How do you grip a surface made largely of loops, where glycines offer little more than backbone, and where amides and charged groups are already content with water? A binder has to repay the cost of displacing that water. That was the problem at this site on a pentapeptide repeat-containing protein from Glycomyces.

The target sequence was: MRFRKIDDERSMRRPAIEAESLEAIEDELDYDFELSDRVLKGDIWAGGSGDGVLEQSSISDADLSGTVLSPFEAVDVTVDHSVLSNGRWERLTARRLEITGSQLVGWQAQFALASDVYVADCRADFAGISIGKAKGPVVFERCRFQNASFLGDFSKAIFIDCSFPGADFSRVANAKGCDMRRSTLAGITGLMSLRGTLITADQAVDLAGELATAAGFTLA

The starting design, a 63-residue minibinder with two helices facing the site, was: SEEIEQLNLEFSAKMVERNGAFHEELDASGLSKKDKAEKNKAFVAKLEEIIAAFNAELAARSS

Folding the sequences together gives this model.
Amino acid sequence: MRFRKIDDERSMRRPAIEAESLEAIEDELDYDFELSDRVLKGDIWAGGSGDGVLEQSSISDADLSGTVLSPFEAVDVTVDHSVLSNGRWERLTARRLEITGSQLVGWQAQFALASDVYVADCRADFAGISIGKAKGPVVFERCRFQNASFLGDFSKAIFIDCSFPGADFSRVANAKGCDMRRSTLAGITGLMSLRGTLITADQAVDLAGELATAAGFTLA
Amino acid sequence: SEEIEQLNLEFSAKMVERNGAFHEELDASGLSKKDKAEKNKAFVAKLEEIIAAFNAELAARSS
């Protein structure tokens, strides 16, 4: 099992993919797919609709914008240098999923289950990320979440070097254990729904006005 | 500021409407998968323009 080090104390499992054995996906997106040991490139899935299982596979240099995938199971999958903008991935079961260097503008990801999900170097303006059940780490690193919305279980979420201008956390149901100590928190709404999230003392000072307002004080 | 928060809320709501309406239109269109892909590329490009204009609006109000 390959691991990614999150920090000095924590790690997460990485996708197990046999890169030398991947075969190209050449068919358009369709229903009831079951694909294993495959690589998707290009735009043959853009704007498509489907449902299925993708395992031990790579999505690389691909345009998946506007895809509607419902339900979708991704197990041991990497996505890199791809466009997922305006995609709608529903009832998503993800185990060992990495998304890196990609555009997620307006991406709607409804994780029914998330375990060992790593999202990095992504622009996720207006993305919607919901997590029904977090079974392992969900890590976001160097992502911009301008006006993004978050819903559900973020108890295993770790945000590293992320920013959240205009982001809405008001629909987060569980943030006990969420770690935002290494991110820029200016501009977040819904702070009371982040109860239990790890922040630093400096961050608390920076957010004092917003925290006071959220707690019901009027600033004068 | 409260003005910036209101602008963000309104813009986000409008984006949800735009995205939903587009998906409904595409689903009802009867277009081939290739034609749907083309329309989706155009829509994403339009979203980028709309976001850029909104970011410029926010920057202007911050100065």
């Amino acid at each position: 099992m390959r691991f990614r080090k999150i920090d000095d104390e924590r790690s997460m499992r990485r996708p197990a993919i046999e890169a030398e054995s991947l075969e190209a996906i050449e068919d358009e997106l369709d229903y009831d797919f079951e694909l294993s040991d495959r690589v998707l490139k290009g735009d043959i899935w853009a704007g498509g609709s489907g449902d299925g299982v993708l395992e031990q596979s790579s999505i690389s240099d691909a345009d998946l914008s506007g895809t509607v995938l419902s339900p979708f199971e991704a197990v041991d999958v990497t996505v890199d240098h791809s466009v997922l903008s305006n995609g709608r991935w529903e009832r998503l079961t993800a185990r060992r999923l990495e998304i890196t260097g990609s555009q997620l503008v307006g991406w709607q990801a409804q994780f029914a289950l998330a375990s060992d999900v790593y999202v990095a170097d992504c622009r996720a303006d207006f993305a919607g990320i919901s997590i029904g059940k977090a079974k392992g780490p969900v890590v976001f690193e160097r992502c911009r979440f301008q006006n993004a919305s978050f819903l559900g279980d973020f108890s295993k979420a770790i945000f590293i070097d992320c920013s959240f201008p205009g982001a809405d956390f008001s629909r987060v149901a569980n943030a006990k254990g969420c770690d935002m100590r290494r991110s820029t928190l200016a501009g977040i709404t819904g702070l009371m729904s982040l109860r239990g999230t790890l922040i630093t003392a400096d961050q608390a000072v920076d957010l004092a006005g917003e925290l006071a307002t959220a707690a019901g004080f009027t600033l004068a | 500021s409260e003005e910036i928060e209101q602008l963000n809320l309104e813009f986000s709501a409008k984006m949800v409407e735009r995205n939903g309406a587009f998906h409904e239109e595409l689903d009802a269109s009867g277009l081939s998968k290739k034609d749907k892909a083309e329309k989706n590329k155009a829509f994403v490009a339009k979203l980028e323009e709309i976001i850029a204009a909104f970011n410029a609006e926010l920057a202007a109000r911050s100065s």

Every structure and binding outcome here came from computation rather than experiment. Each variant was built on the best binder so far, the working design, and compared with it.

We begin with H23Q, I51Q and N55D. The binder's His23 had hydrogen-bonded to the target's Asn86 backbone and lain against Arg88, while Ile51 met the target's Phe126 and Asn55 hydrogen-bonded to its Gln146. For this variant, the interface was predicted to bind far worse. It could not be placed reliably on the target, and no single mutation could be blamed.

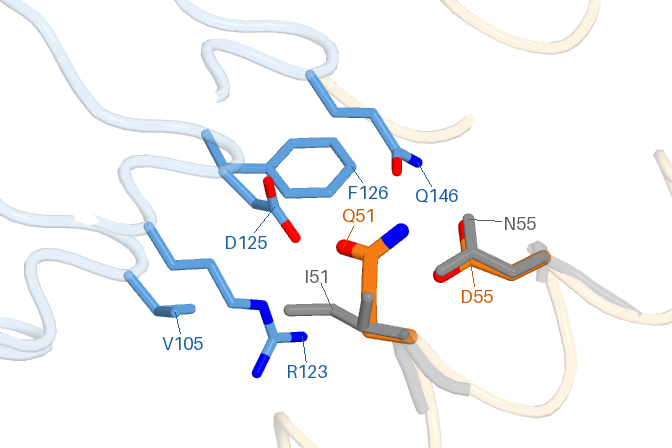
I51Q and N55D overlaid on the earlier design's pose near the target's Phe126 and Gln146, with old side chains gray, new ones orange and target residues blue. These views use one predicted model apiece and draw its polar contacts as dashes; the text goes by what most predictions agree on, which may be fewer bonds.

N8E altered a first-helix amide that hydrogen-bonded to the target's Asn147 and rested on Gly166. The variant gave a predicted affinity loss. Its placement was uncertain, but a carboxylate may have been costly to strip of water there.

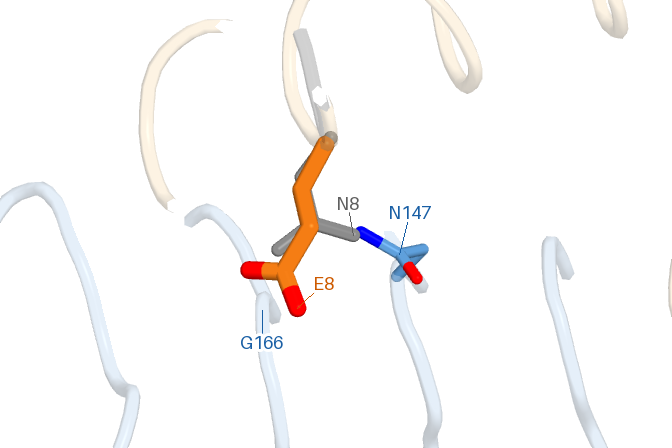
N8E beside the target's Asn147 and Gly166.

S12D and N55E replaced hydrogen-bond partners of the target's Asn147 and Gln146, respectively. Together they sharply lowered predicted affinity. No dependable complex emerged; perhaps these neighboring amides preferred neutral partners, since carboxylates cannot donate hydrogen bonds.

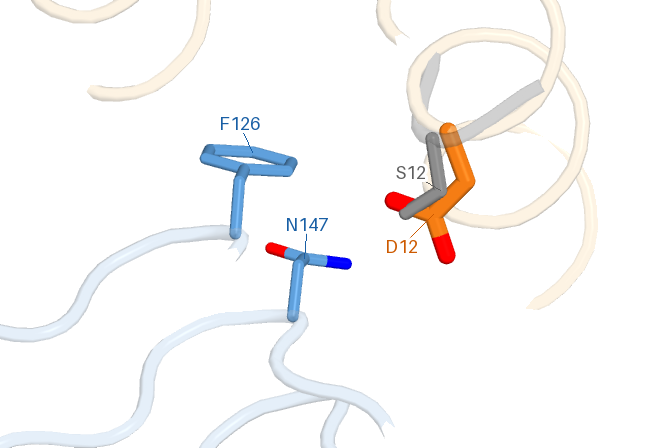
S12D overlaid on the earlier design's pose near the target's Phe126 and Asn147.

E5L and N40L changed a glutamate lying against the target's Thr189 and an asparagine that grazed its Gly47, Ser65, Gly66 and Asn86. The modelled interface bound much worse. With no trustworthy structure, the cause stayed open.

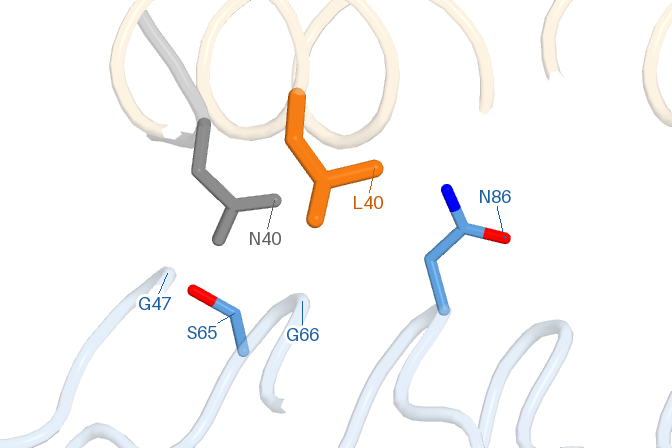
N40L among the target's Gly47, Ser65, Gly66 and Asn86.

H23N, on its own, swapped out the histidine that met the target's Asn86 and Arg88. The result was a predicted affinity gain. Asn23 still lay against Arg88, and elsewhere the binder's Asp27 formed a salt bridge with that arginine while its Lys33 reached the target's Gly48. The smaller side chain plausibly let these groups settle closer. This became the working design.

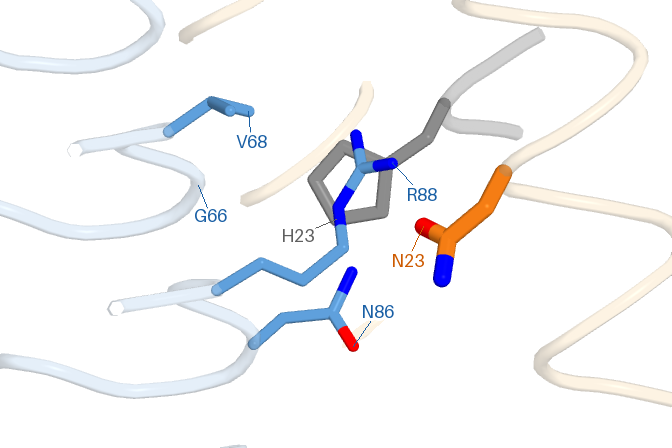
H23N near the target's Asn86 and Arg88.

Then came N8Q, V44S and E48Q. Asn8 had bonded to the target's Asn147, Val44 had rested on its Ser85, and Glu48 had made a hydrogen bond to its Gln103 and a salt bridge to Arg123. These mutations lowered computed affinity steeply. The binding mode was unresolved, though giving up a charge pair and a nonpolar contact could both have hurt.

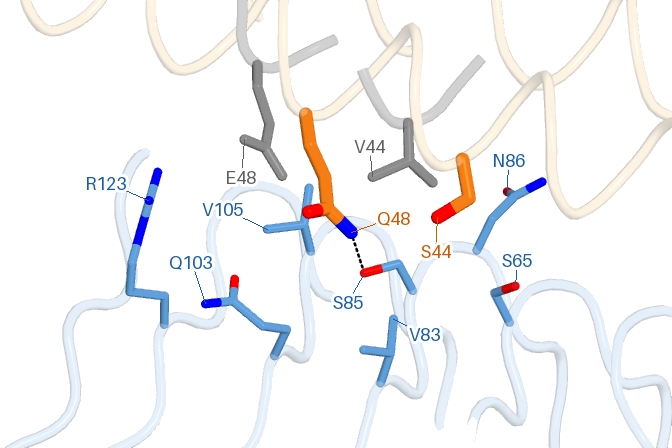
E48Q and V44S near the target's Ser85, Gln103 and Arg123.

N8P and F43M changed that same partner of the target's Asn147, plus a phenylalanine leaning on its Asn86. This interface was expected to bind far worse. Both new residues only brushed their neighbors, and the binder's Ser12 lost its hydrogen bond to Asn147. Proline, which lacks a backbone NH, may have distorted the helix, but losing the aromatic ring could also have mattered.

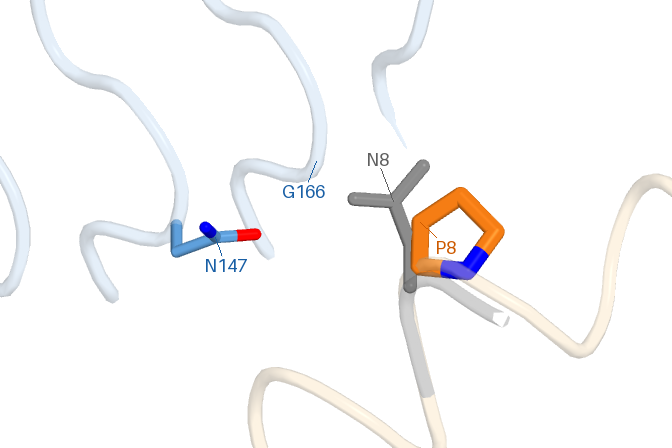
N8P beside the target's Asn147 and Gly166.

D27N and V44K took on the aspartate paired with the target's Arg88 and the valine against its Ser85. The variant showed a large predicted loss. It found no convincing position, and either neutralizing the acid or crowding a lysine into the interface might explain that.

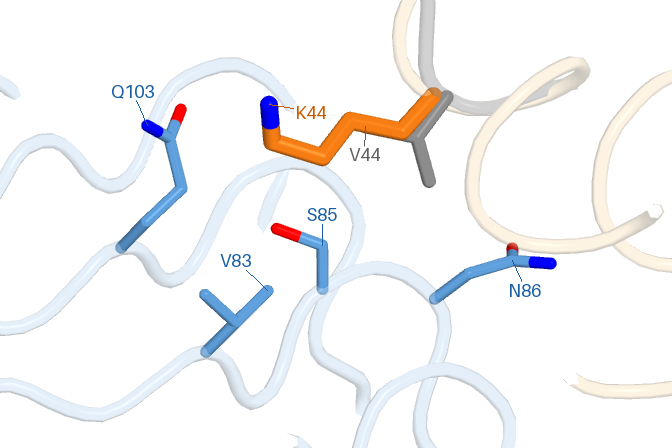
V44K near the target's Val83, Ser85, Asn86 and Gln103.

Next were N40H and L47A. Asn40 now sat on the target's Gly66 and hydrogen-bonded to Asn86, while Leu47 skimmed the target's Val105. The pair lowered predicted affinity. His40 kept both contacts, whereas Ala47 had no lasting partner. Lost nonpolar bulk was a possible cause, though so was the larger histidine.

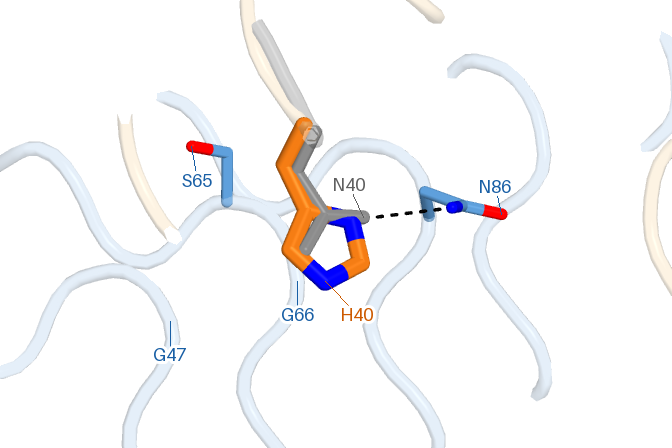
N40H near the target's Gly66 and Asn86.

K36Y replaced a lysine that scarcely reached the target's Gly47. The interface was computed to bind far worse. No reliable complex was found, and so faint an original contact did not explain the drop.

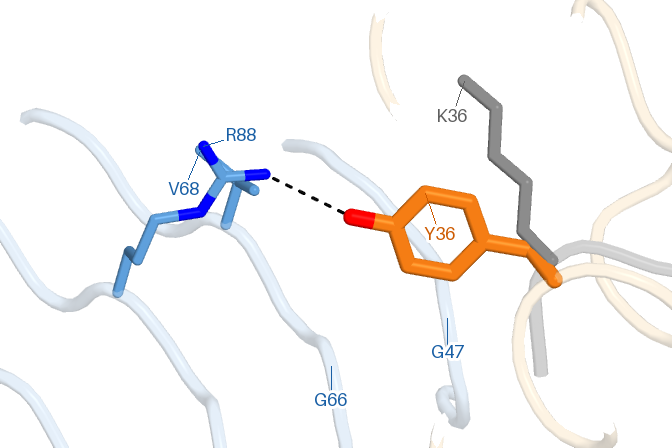
K36Y near the target's Gly47, Gly66, Val68 and Arg88.

D27S changed only the binder's salt-bridge partner for the target's Arg88. It brought a large loss in predicted affinity. Ser27 held no stable contact, suggesting that the negative charge mattered, as the earlier variant containing D27N had also hinted.

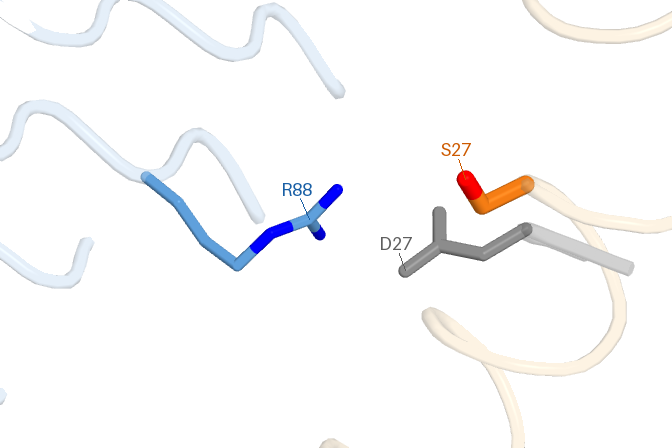
D27S opposite the target's Arg88.

F54L trimmed a ring at the fringe of the target's Gln146 and Asn147. It left predicted affinity essentially unchanged. Leu54 was just as peripheral, so the ring probably contributed little. The binder's Glu5 picked up a contact with the target's Thr189, but the working design stayed as it was.

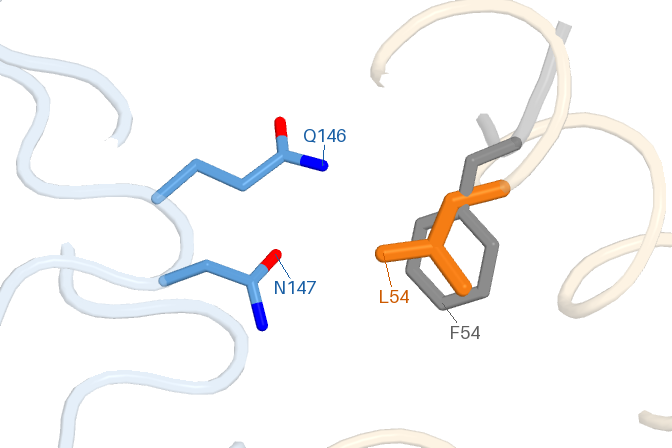
F54L near the target's Gln146 and Asn147.

N8Y put an aromatic ring in place of the amide contacting the target's Asn147 and Gly166. The modelled interface bound about as well as before. Tyr8 made a backbone-mediated hydrogen bond with Asn147 and spread over Pro165 and Gly166, so there was apparently room for a large neutral residue. It was not carried forward.

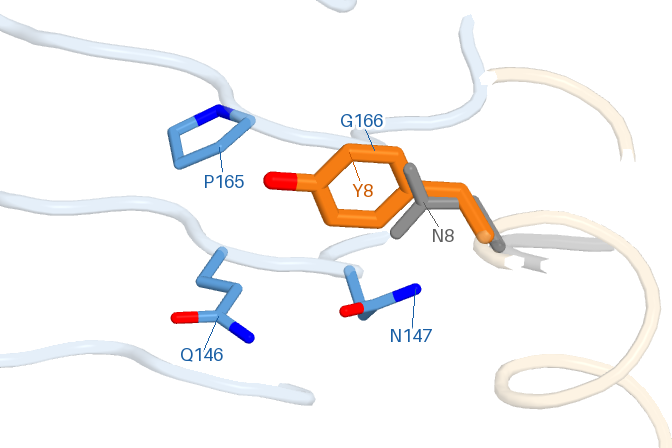
N8Y beside the target's Asn147, Pro165 and Gly166.

N8D and A37P changed the same asparagine by the target's Asn147, along with an alanine nestled against the target's Ala46. The outcome was a severe predicted loss. The geometry was uncertain; an acid at position 8 and a proline within the second helix were both suspects.

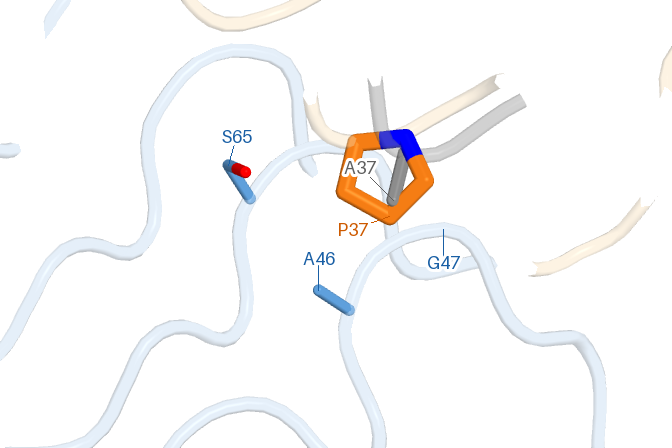
A37P near the target's Ala46, Gly47 and Ser65.

N8Q returned with I51L, altering the partner of the target's Asn147 and an isoleucine that now lay against its Asp125. These mutations raised predicted affinity. Gln8 made only glancing contacts, but Leu51 covered the target's Asp125, Phe126 and Gln146. The binder's Val44 also reached the target's Val105, and its Leu47 reached Phe126. Better nonpolar packing seemed likely, although neither mutation was tested alone. Both entered the working design.

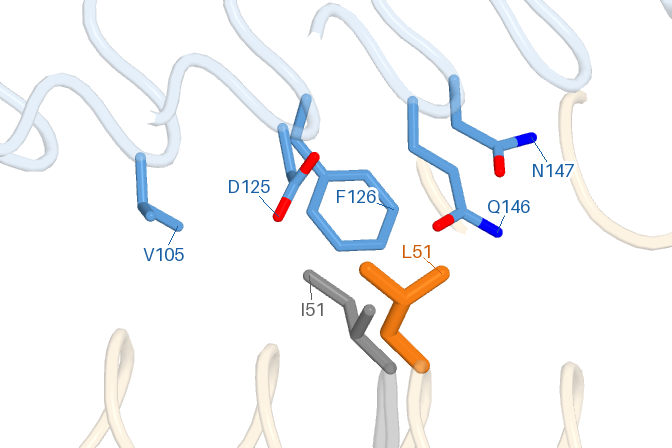
I51L among the target's Asp125, Phe126 and Gln146.

N23Y enlarged the asparagine resting against the target's Arg88. This interface was predicted to bind worse. Tyr23 touched and hydrogen-bonded to the target's Asn86 but no longer lay against Arg88. Since asparagine had also beaten histidine, the position seemed to prefer a compact side chain to a ring.

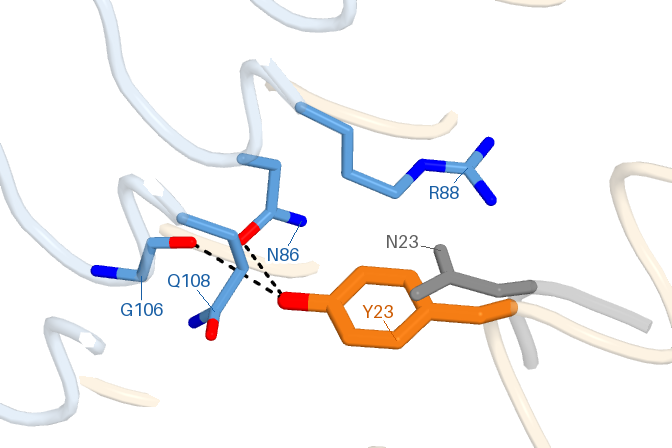
N23Y near the target's Asn86 and Arg88.

F11L changed a ring pressed against the target's Phe126 and Asn147. Predicted affinity was roughly level. Leu11 kept both contacts, suggesting that nonpolar coverage counted for more than aromaticity. The working design retained Phe11.

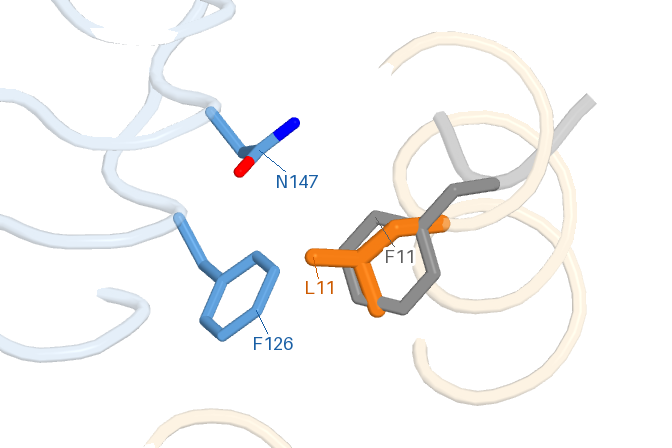
F11L against the target's Phe126 and Asn147.

R18M, N40T and K41R came together. Arg18 had no persistent target contact, Asn40 met the target's Gly66 and Asn86, and Lys41 formed a salt bridge with its Asp63. The combination raised predicted affinity. Met18 stayed clear of the target, Thr40 fitted against the target's Ser65 and Gly66, and Arg41 bridged both Asp43 and Asp63, as a broad guanidinium group can. Hydrogen bonds also appeared from the binder's Asn23 to Asn86 and from its Glu48 to Gln103. The wider charge network may have helped, but the credit could not be divided. All three were kept.

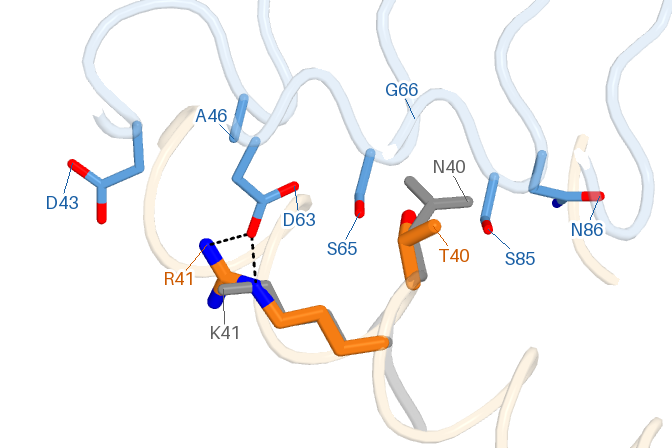
N40T and K41R near the target's Asp43, Asp63, Ser65 and Gly66.

That variant was the best overall, carrying N8Q, R18M, H23N, N40T, K41R and I51L. Its interface was confidently modelled, and it was predicted to bind far better than the starting design.

Its sequence was: SEEIEQLQLEFSAKMVEMNGAFNEELDASGLSKKDKAEKTRAFVAKLEEILAAFNAELAARSS

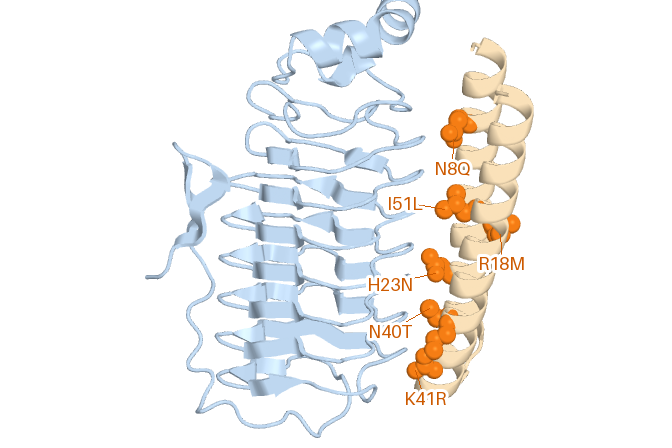
The whole final complex, with the target pale blue, the binder pale orange and side chains that differ from the start as orange spheres.

So what did this target want? The predictions favored complementary charges: the binder's Asp27 for the target's Arg88, Glu48 for Arg123, and Arg41 for Asp43 and Asp63, with Asp27 the only one tested alone. They favored nonpolar cover for the target's Phe126 from binder positions 11, 15, 47 and 51, with Val44 against the target's Val105 and Phe43 against its Asn86. Leucine served about as well as phenylalanine at 11 and 54.

The target's amides were best matched by neutral hydrogen-bonding partners: Gln8 and Ser12 for Asn147, Asn55 for Gln146, and Asn19 and a compact Asn23 for Asn86. Small side chains, the binder's Ala37 and Thr40, sat against the glycine-containing loops. The predictions argued against a ring at 23, tyrosine at 36, an acid at 8 and loss of the acid at 27. On the weaker evidence of combined mutations, they also discouraged acids at 12 and 55, polar residues at 44 and 51, and proline within either helix.